Interviewer: The target is UPF0125 protein F4029_05490, from Gammaproteobacteria, possibly just one domain of it: MKVEVICATAEAVSAEILDLPEGTPLGEAVRASRFASTPAAAYAVFGKVANADRVLEDGDRIELLRELVIDPKNARRLRADDAASSRQ

The starting design is a 121-residue nanobody: QVQLQESGGGLVQAGGSLRLSCAASRSLSGNYFMNWYRQPPGMQRELVATIFIDGNTIYADSVKGRFTISRDRARNTVYLQMNSLKPEDTGVYYCNAKIRSYGGGGFDDYWGQGTQVTVSS

Backbone model:
């Protein structure tokens, strides 16, 4: 079974295609990937939020949704929200 | 790099049990996972069971509840306990290790030579 794991950062998009056993859950695919130690706030499959227990299918694309990432598009949004989060 | 050697295959009557072993030639470290595959006579090799680095396991539907994969890290060995064996479990059983490649891509695959399991009715 082949699945793709994607992580977007402020600087780049990284992706990896993995050949995994059929029935592999999402959490194990991420742990088996080069993103195993990459912090993620959530995961998505084809743009829909998914949990670690989701059983993957051939051709699934897993996206790591990162916490607070500074890229040009998100930097504008984050600056707009900065007053709310800077209460600390 | 790493050699895998299966043992424990043989002839057994239906309803019987066997325990397969897969010994690795060295300690495995880093990001890896282990699989058992089987090839029934005249058929394609199929996944039987997986044990992931964190100890989580998955099984083919045909073996759930009858087979158990386990690992002994101290002995560098992975086991397949096969209970309630059926004639359709007959085949060559292969141990497989998938170990993260250095240099940016995927897994290196290591395969044992296989051990024959024959279940007679």
């Amino acid at each position: 079974m082949k699945v793709e794991v994607i992580c977007a950062t402020a600087e780049a998009v990284s992706a990896e295609i993995l050949d995994l056993p059929e029935g592999t859950p999402l959490g194990e695919a991420v742990r088996a990937s080069r993103f195993a130690s990459t912090p993620a706030a959530a995961y998505a499959v084809f743009g829909k939020v998914a949990n670690a227990d989701r059983v993957l299918e051939d051709g699934d694309r897993i996206e790591l949704l990162r916490e607070l990432v500074i890229d040009p598009k998100n930097a504008r949004r984050l600056r707009a929200d900065d007053a709310a989060s800077s209460r600390q | 790099q790493v050699q895998l050697q299966e043992s424990g295959g043989g002839l057994v009557q239906a309803g019987g049990s066997l325990r397969l072993s897969c010994a690795a030639s060295r300690s495995l470290s880093g990001n890896y996972f282990m699989n058992w595959y089987r090839q029934p006579p005249g058929m394609q090799r199929e996944l039987v069971a997986t044990i992931f680095i964190d100890g989580n396991t998955i099984y083919a539907d045909s073996v759930k509840g009858r087979f158990t994969i386990s690992r002994d890290r101290a002995r560098n060995t992975v086991y397949l306990q096969m209970n309630s064996l059926k004639p359709e479990d007959t085949g060559v059983y292969y141990c497989n290790a998938k170990i993260r490649s250095y240099g940016g891509g995927g897994f290196d695959d290591y395969w044992g030579q296989g051990t024959q399991v024959t279940v007679s009715s």

How does it sit?

Designer: Numbering sequentially along each chain, without an antibody scheme, it covers the target from Glu16 to Arg34. The binder's Phe33, Leu47 and Thr50 gather around target Pro21. Its CDR2 loop runs along target Gly23, Thr24, Glu28 and Arg31, while CDR1 and CDR3 meet near target Ala32. Every structure and outcome here is computed, with no binding measurements behind it.

Interviewer: The first candidate carries I53E. The binder's Ile53, in CDR2, rests against target Arg31. What's that likely to do to binding?

Designer: Likely nothing. Glu53 finds no lasting partner, despite the opposite charge nearby. The isoleucine's contact seems to be worth little, and the starting design stays the current lead.

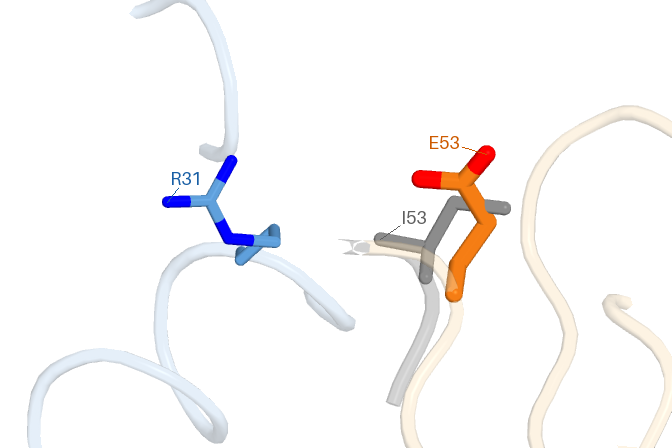
I53E beside target Arg31, with the old side chain gray, the new one orange and target residues blue. Each close-up shows one of several predicted models, with close polar atoms joined by dashes; the text follows the consensus of the predictions, so the two can differ.

Interviewer: Next door, the binder's Phe52 lies against target Thr24 and Glu28. Would F52I be expected to raise or lower binding?

Designer: Lower it, most likely, and by a lot. The candidate has no reliable bound position. Isoleucine is still hydrophobic, so I infer that the ring's breadth or flat shape matters.

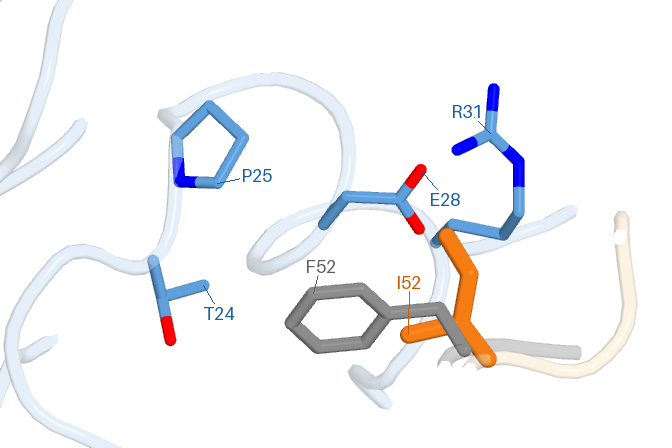
F52I placed on the earlier pose, with target Thr24, Pro25, Glu28 and Arg31.

Interviewer: F52G removes that side chain from Thr24 and Glu28 altogether. Does it give better affinity than the current lead has?

Designer: No, much poorer predicted affinity, with no convincing complex. Glycine probably leaves that surface uncovered and may also loosen CDR2.

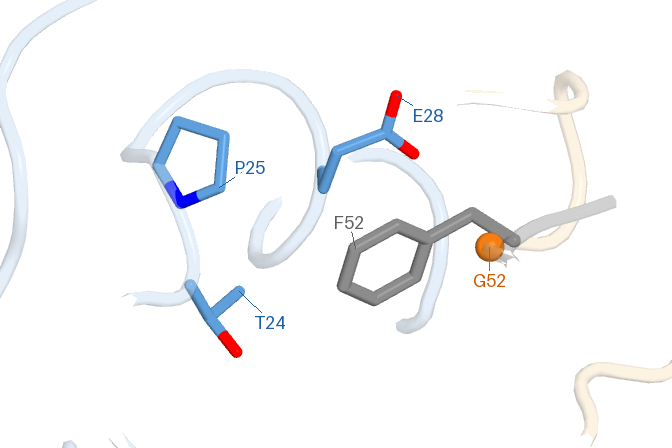
F52G placed on the earlier pose, with target Thr24, Pro25 and Glu28.

Interviewer: And F52E, which puts an acid where the ring meets those residues? What's the likely effect?

Designer: It likely diminishes binding sharply, and the docking is again uncertain. Besides losing the ring, it brings a negative charge toward target Glu28, which already has the binder's Asp54 close by.

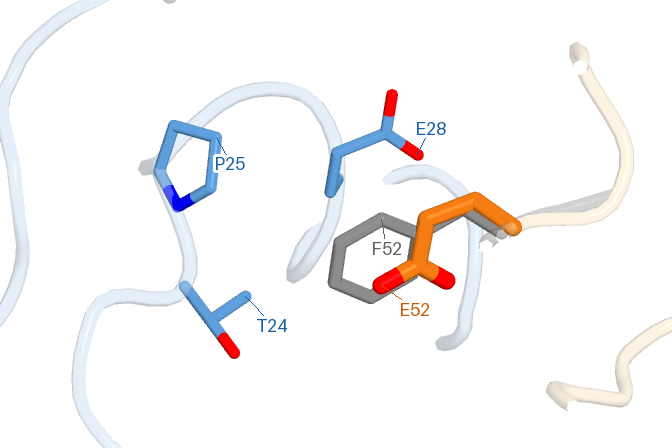
F52E placed on the earlier pose, with target Thr24, Pro25 and Glu28.

Interviewer: I53R replaces the isoleucine touching target Arg31 with another arginine. Would you expect binding to rise or fall?

Designer: Neither; it would likely stay about the same. Arg53 makes no stable contact, and the binder's Asp54 stops packing against target Arg31. Since either charge is tolerated, position 53 probably lies at the rim, where a side chain can turn toward water. The current lead keeps Ile53.

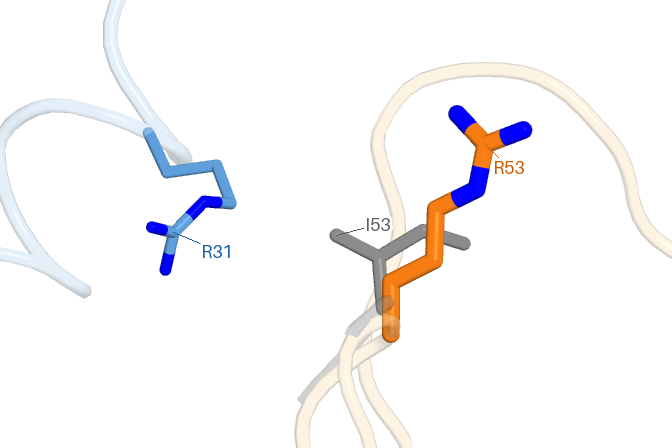
I53R beside target Arg31.

Interviewer: Further along CDR2, Ile58 sits against target Gly23. Does I58S improve affinity?

Designer: No, predicted affinity is far poorer, and no clear binding arrangement emerges. Glycine leaves the target's backbone accessible, and isoleucine can lie closely over it. Serine is presumably too small and polar to do that job.

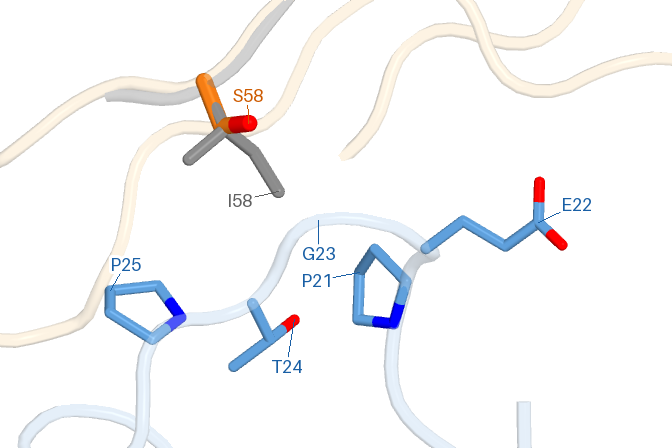
I58S placed on the earlier pose, with the target loop from Pro21 to Pro25.

Interviewer: In CDR3, Arg100 forms a salt bridge with target Glu16 and leans on target Arg34. What's R100K likely to do?

Designer: Likely very little. Lysine keeps the salt bridge and trades the Arg34 contact for a hydrogen bond to the backbone of target Ala32. Either long, positive side chain seems to serve, and Arg100 stays.

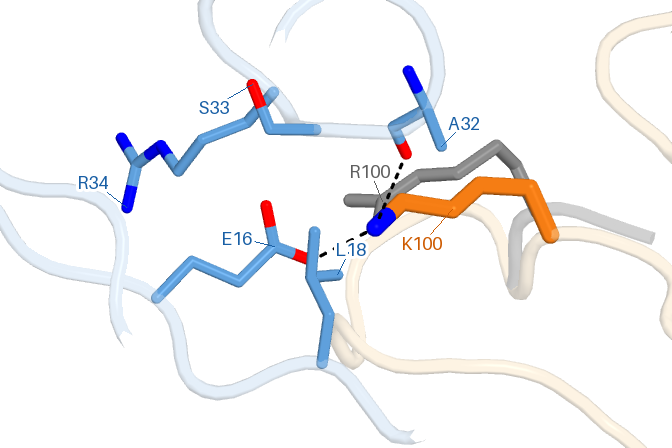
R100K with target Glu16, Leu18, Ala32, Ser33 and Arg34.

Interviewer: In CDR1, Phe33 presses on target Leu20 and Pro21. Would F33Q be expected to strengthen or weaken binding?

Designer: Weaken it greatly, most likely. This candidate doesn't settle convincingly on the target. Leucine and proline offer a nonpolar surface, where glutamine's amide would probably give up water and find few hydrogen bonds in return.

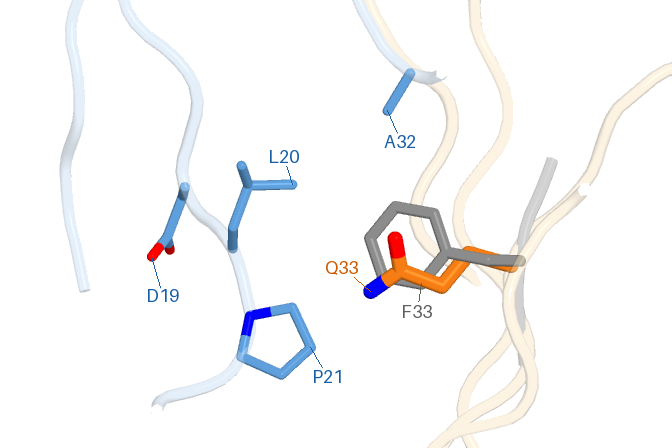
F33Q placed on the earlier pose, with target Asp19, Leu20, Pro21 and Ala32.

Interviewer: R100N puts a neutral amide in place of the arginine that reaches target Glu16 and Arg34. Is affinity any better?

Designer: No, it's predicted to be much poorer, and the binding mode becomes doubtful. Asparagine is short and uncharged, so it cannot supply the salt bridge that arginine and lysine share.

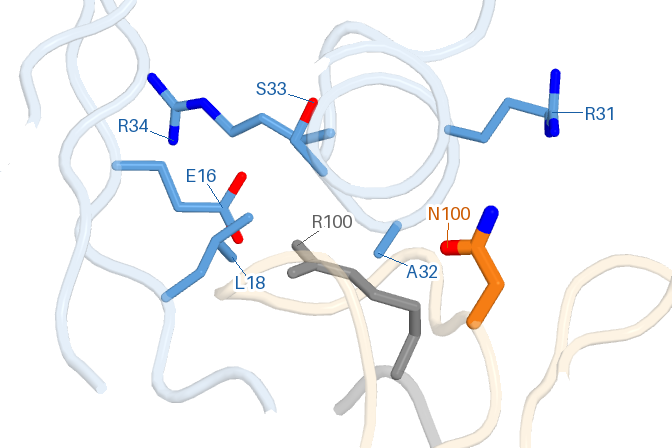
R100N with target Glu16, Leu18 and Arg31 through Arg34.

Interviewer: F33I exchanges the ring on target Leu20 and Pro21 for a branched side chain. What's that likely to do to binding?

Designer: Likely enhance it. Ile33 keeps the Pro21 contact but lets go of Leu20. Elsewhere, the binder's Lys98 gains a hydrogen bond to the backbone of target Asp19, and its Asn31 no longer packs against target Ala32. My reading is that a smaller side chain, still nonpolar unlike glutamine, lets CDR3 settle against the target's strand. This candidate becomes the current lead.

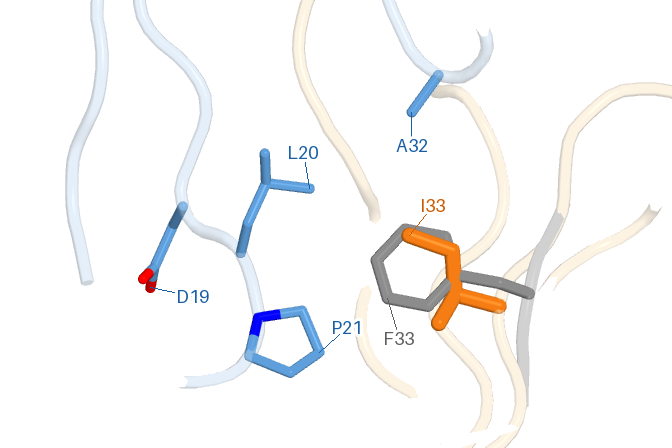
F33I with target Asp19, Leu20, Pro21 and Ala32.

Interviewer: On that background, I58K replaces the isoleucine over target Gly23. Should binding go up or down?

Designer: Down, most likely, and steeply, with no dependable placement on the target. Target Glu22 is nearby, but lysine evidently gains too little from it. Taken with serine, this suggests the spot prefers compact, nonpolar bulk.

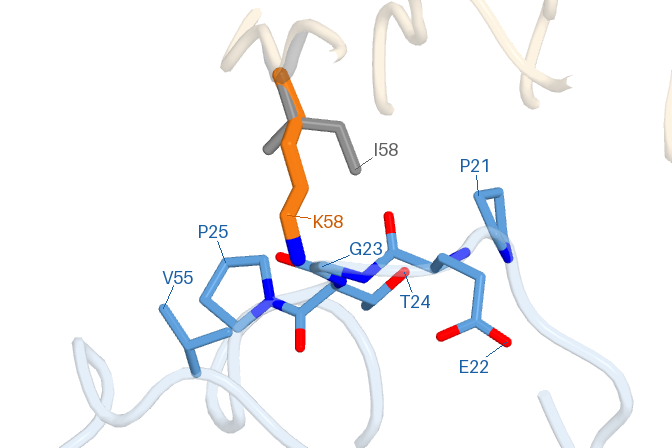
I58K placed on the earlier pose, with target Pro21 through Pro25 and Val55.

Interviewer: In the current lead, Arg100 pairs with target Glu16 and hydrogen bonds to the backbone of target Ala32. Does R100Y give better affinity?

Designer: No, far poorer affinity is predicted, and the complex is poorly defined. Tyrosine is large and can donate a hydrogen bond, but apparently neither property substitutes for positive charge.

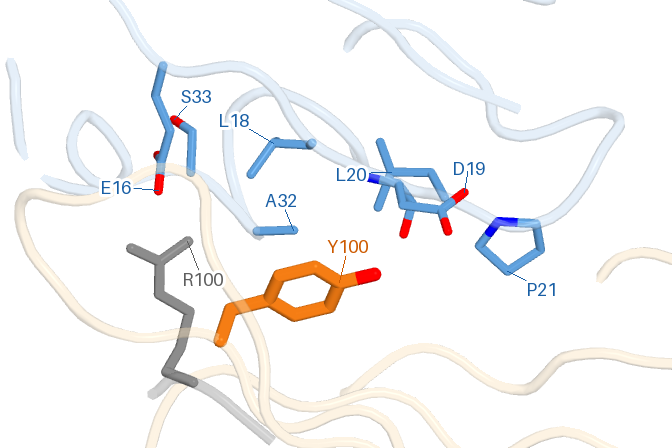
R100Y placed on the earlier pose, with target Glu16, Leu18 through Pro21, Ala32 and Ser33.

Interviewer: The binder's Phe52 now touches target Pro25 as well as Thr24 and Glu28. What would F52R likely do?

Designer: Likely diminish binding severely. No trustworthy pose appears, although arginine could in principle pair with Glu28. Small, branched, acidic and basic replacements all fare badly, which points to the aromatic ring itself.

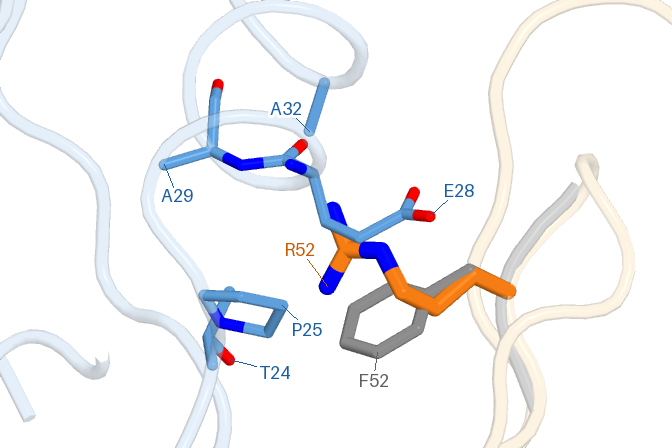
F52R placed on the earlier pose, with target Thr24, Pro25, Glu28, Ala29 and Ala32.

Interviewer: The binder's Asn31, in CDR1, hydrogen bonds to the backbone of the target's Arg31. Would N31Y be expected to raise or lower binding?

Designer: Raise it, most likely. Tyr31 gives up that bond and lies against target Arg31 and Ala32. Meanwhile, the binder's Ile53 leaves target Arg31, and its Phe107 leaves target Ala32. A broad ring probably covers this end of the helix well enough to outweigh those losses. This is the new current lead, carrying F33I and N31Y.

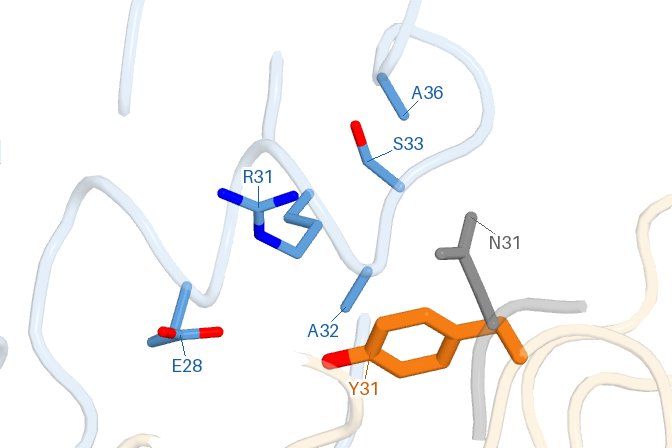
N31Y with target Glu28, Arg31, Ala32, Ser33 and Ala36.

Interviewer: In CDR3, Lys98 holds target Asp19 through a salt bridge and a backbone hydrogen bond. Does K98L give better affinity than the current lead has?

Designer: No, much poorer predicted affinity. Leu98 packs against target Pro21 instead, while the binder's Leu47 loses touch with Pro21 and Glu22. Its Tyr31 gains a hydrogen bond to target Glu28, and its Asp54 packs against that same glutamate. The interface seems to shift once Asp19 is released, and the new contacts apparently don't compensate.

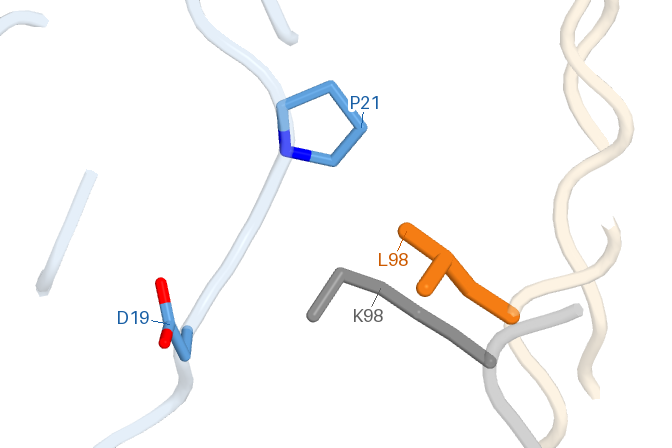
K98L with target Asp19 and Pro21.

Interviewer: Y31R replaces the binder's ring on target Arg31 and Ala32 with a positive side chain. What's the likely effect on binding?

Designer: It likely diminishes it. The new arginine hydrogen bonds to the backbone of target Arg31, Ala32 and Ser33. The binder's Ile53 and Phe107 reach Ala32, and its Gly106 backbone bonds to target Glu16. But its Ile33 comes off target Pro21, and its Leu47 off Glu22. Extra hydrogen bonds may be a poor trade for the ring and that packing, so Tyr31 stays.

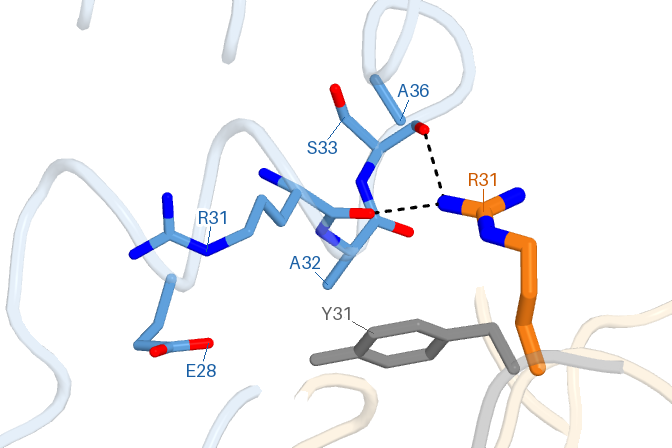
Y31R with target Glu28, Arg31, Ala32, Ser33 and Ala36.

Interviewer: And Y31I, putting isoleucine where the tyrosine meets target Arg31 and Ala32? Would you expect stronger or weaker binding?

Designer: Weaker, most likely. Ile31 has no consistent contact with the target. The binder's Tyr32 and Phe107 pick up target Ala32, and its Gly106 backbone again bonds to Glu16, but Phe107 loses target Leu20. Being hydrophobic seems insufficient here without the ring's reach.

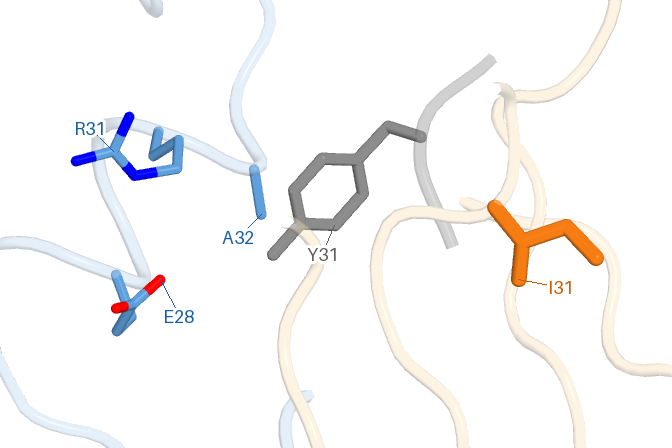
Y31I with target Glu28, Arg31 and Ala32.

Interviewer: K98G removes the lysine side chain that grips target Asp19. Does affinity improve?

Designer: No, it's predicted to fall a long way, leaving no credible bound arrangement. Glycine may make CDR3 more flexible, but what it shares with leucine is the missing charged amine, and that is the simpler explanation.

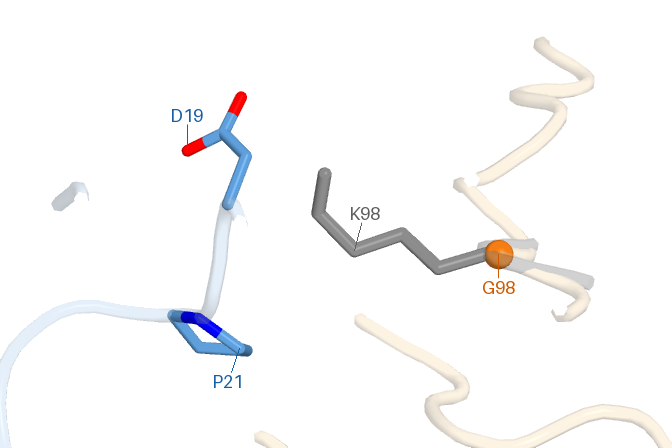
K98G placed on the earlier pose, with target Asp19 and Pro21.

Interviewer: R100A trims the arginine linked to target Glu16 and the Ala32 backbone down to a methyl group. What's that likely to do?

Designer: Likely diminish binding heavily, with the nanobody's position left uncertain. Alanine can make neither interaction. Of the replacements here only lysine holds up, so positive charge on a long side chain appears to be the requirement.

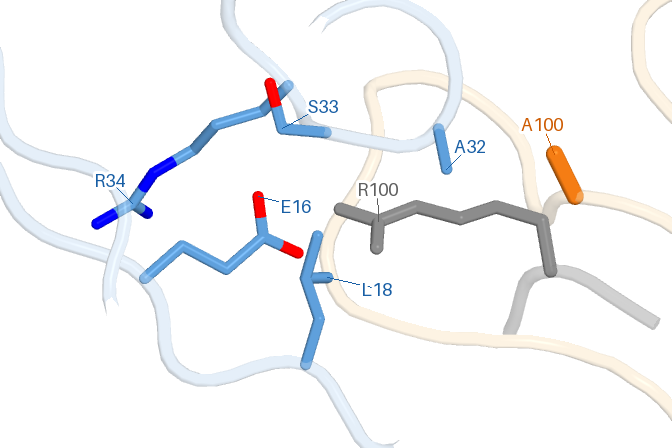
R100A with target Glu16, Leu18, Ala32, Ser33 and Arg34.

Interviewer: Which design comes out best overall?

Designer: The one carrying F33I and N31Y. It is predicted to bind far better than the starting design, though confidence in its modelled interface is only moderate. Its sequence is: QVQLQESGGGLVQAGGSLRLSCAASRSLSGYYIMNWYRQPPGMQRELVATIFIDGNTIYADSVKGRFTISRDRARNTVYLQMNSLKPEDTGVYYCNAKIRSYGGGGFDDYWGQGTQVTVSS

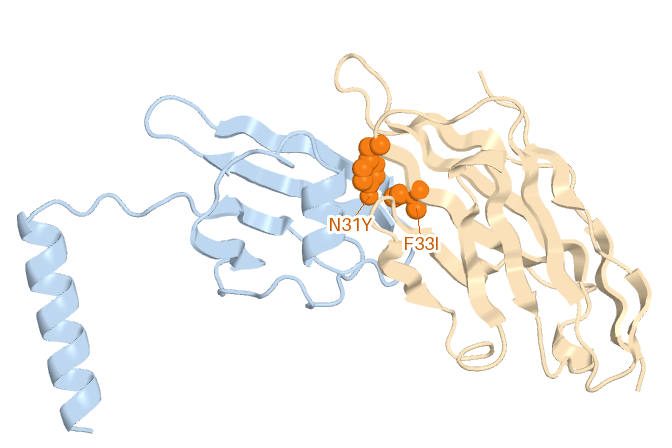
The whole final complex, with the target pale blue, the binder pale orange and the mutated side chains, Tyr31 and Ile33, as orange spheres.

Interviewer: So what does this target want from a binder?

Designer: The predictions favor close packing along its loop and helix, with positive charges facing its acidic strand. On the binder, that means phenylalanine at 52 over target Thr24, Pro25 and Glu28, and isoleucine at 58 over Gly23. Position 33 does best with a compact hydrophobic side chain against Pro21, and position 31 with tyrosine across target Arg31 and Ala32. For the charges, they favor lysine at 98 for Asp19, and arginine or lysine at 100 for Glu16.

Position 53 tolerates either charge. The binder's Leu47, Thr50, Asp54, Asn56 and Phe107 also touch the target, but no candidate varies them, so their preferences remain open.

The predictions argue against losing the ring at 52 or 31, putting polar side chains at 33 or 58, and removing the positive charge at 98 or 100. They also caution against adding a charge merely because its opposite is nearby, or gaining hydrogen bonds at the expense of packing around target Pro21.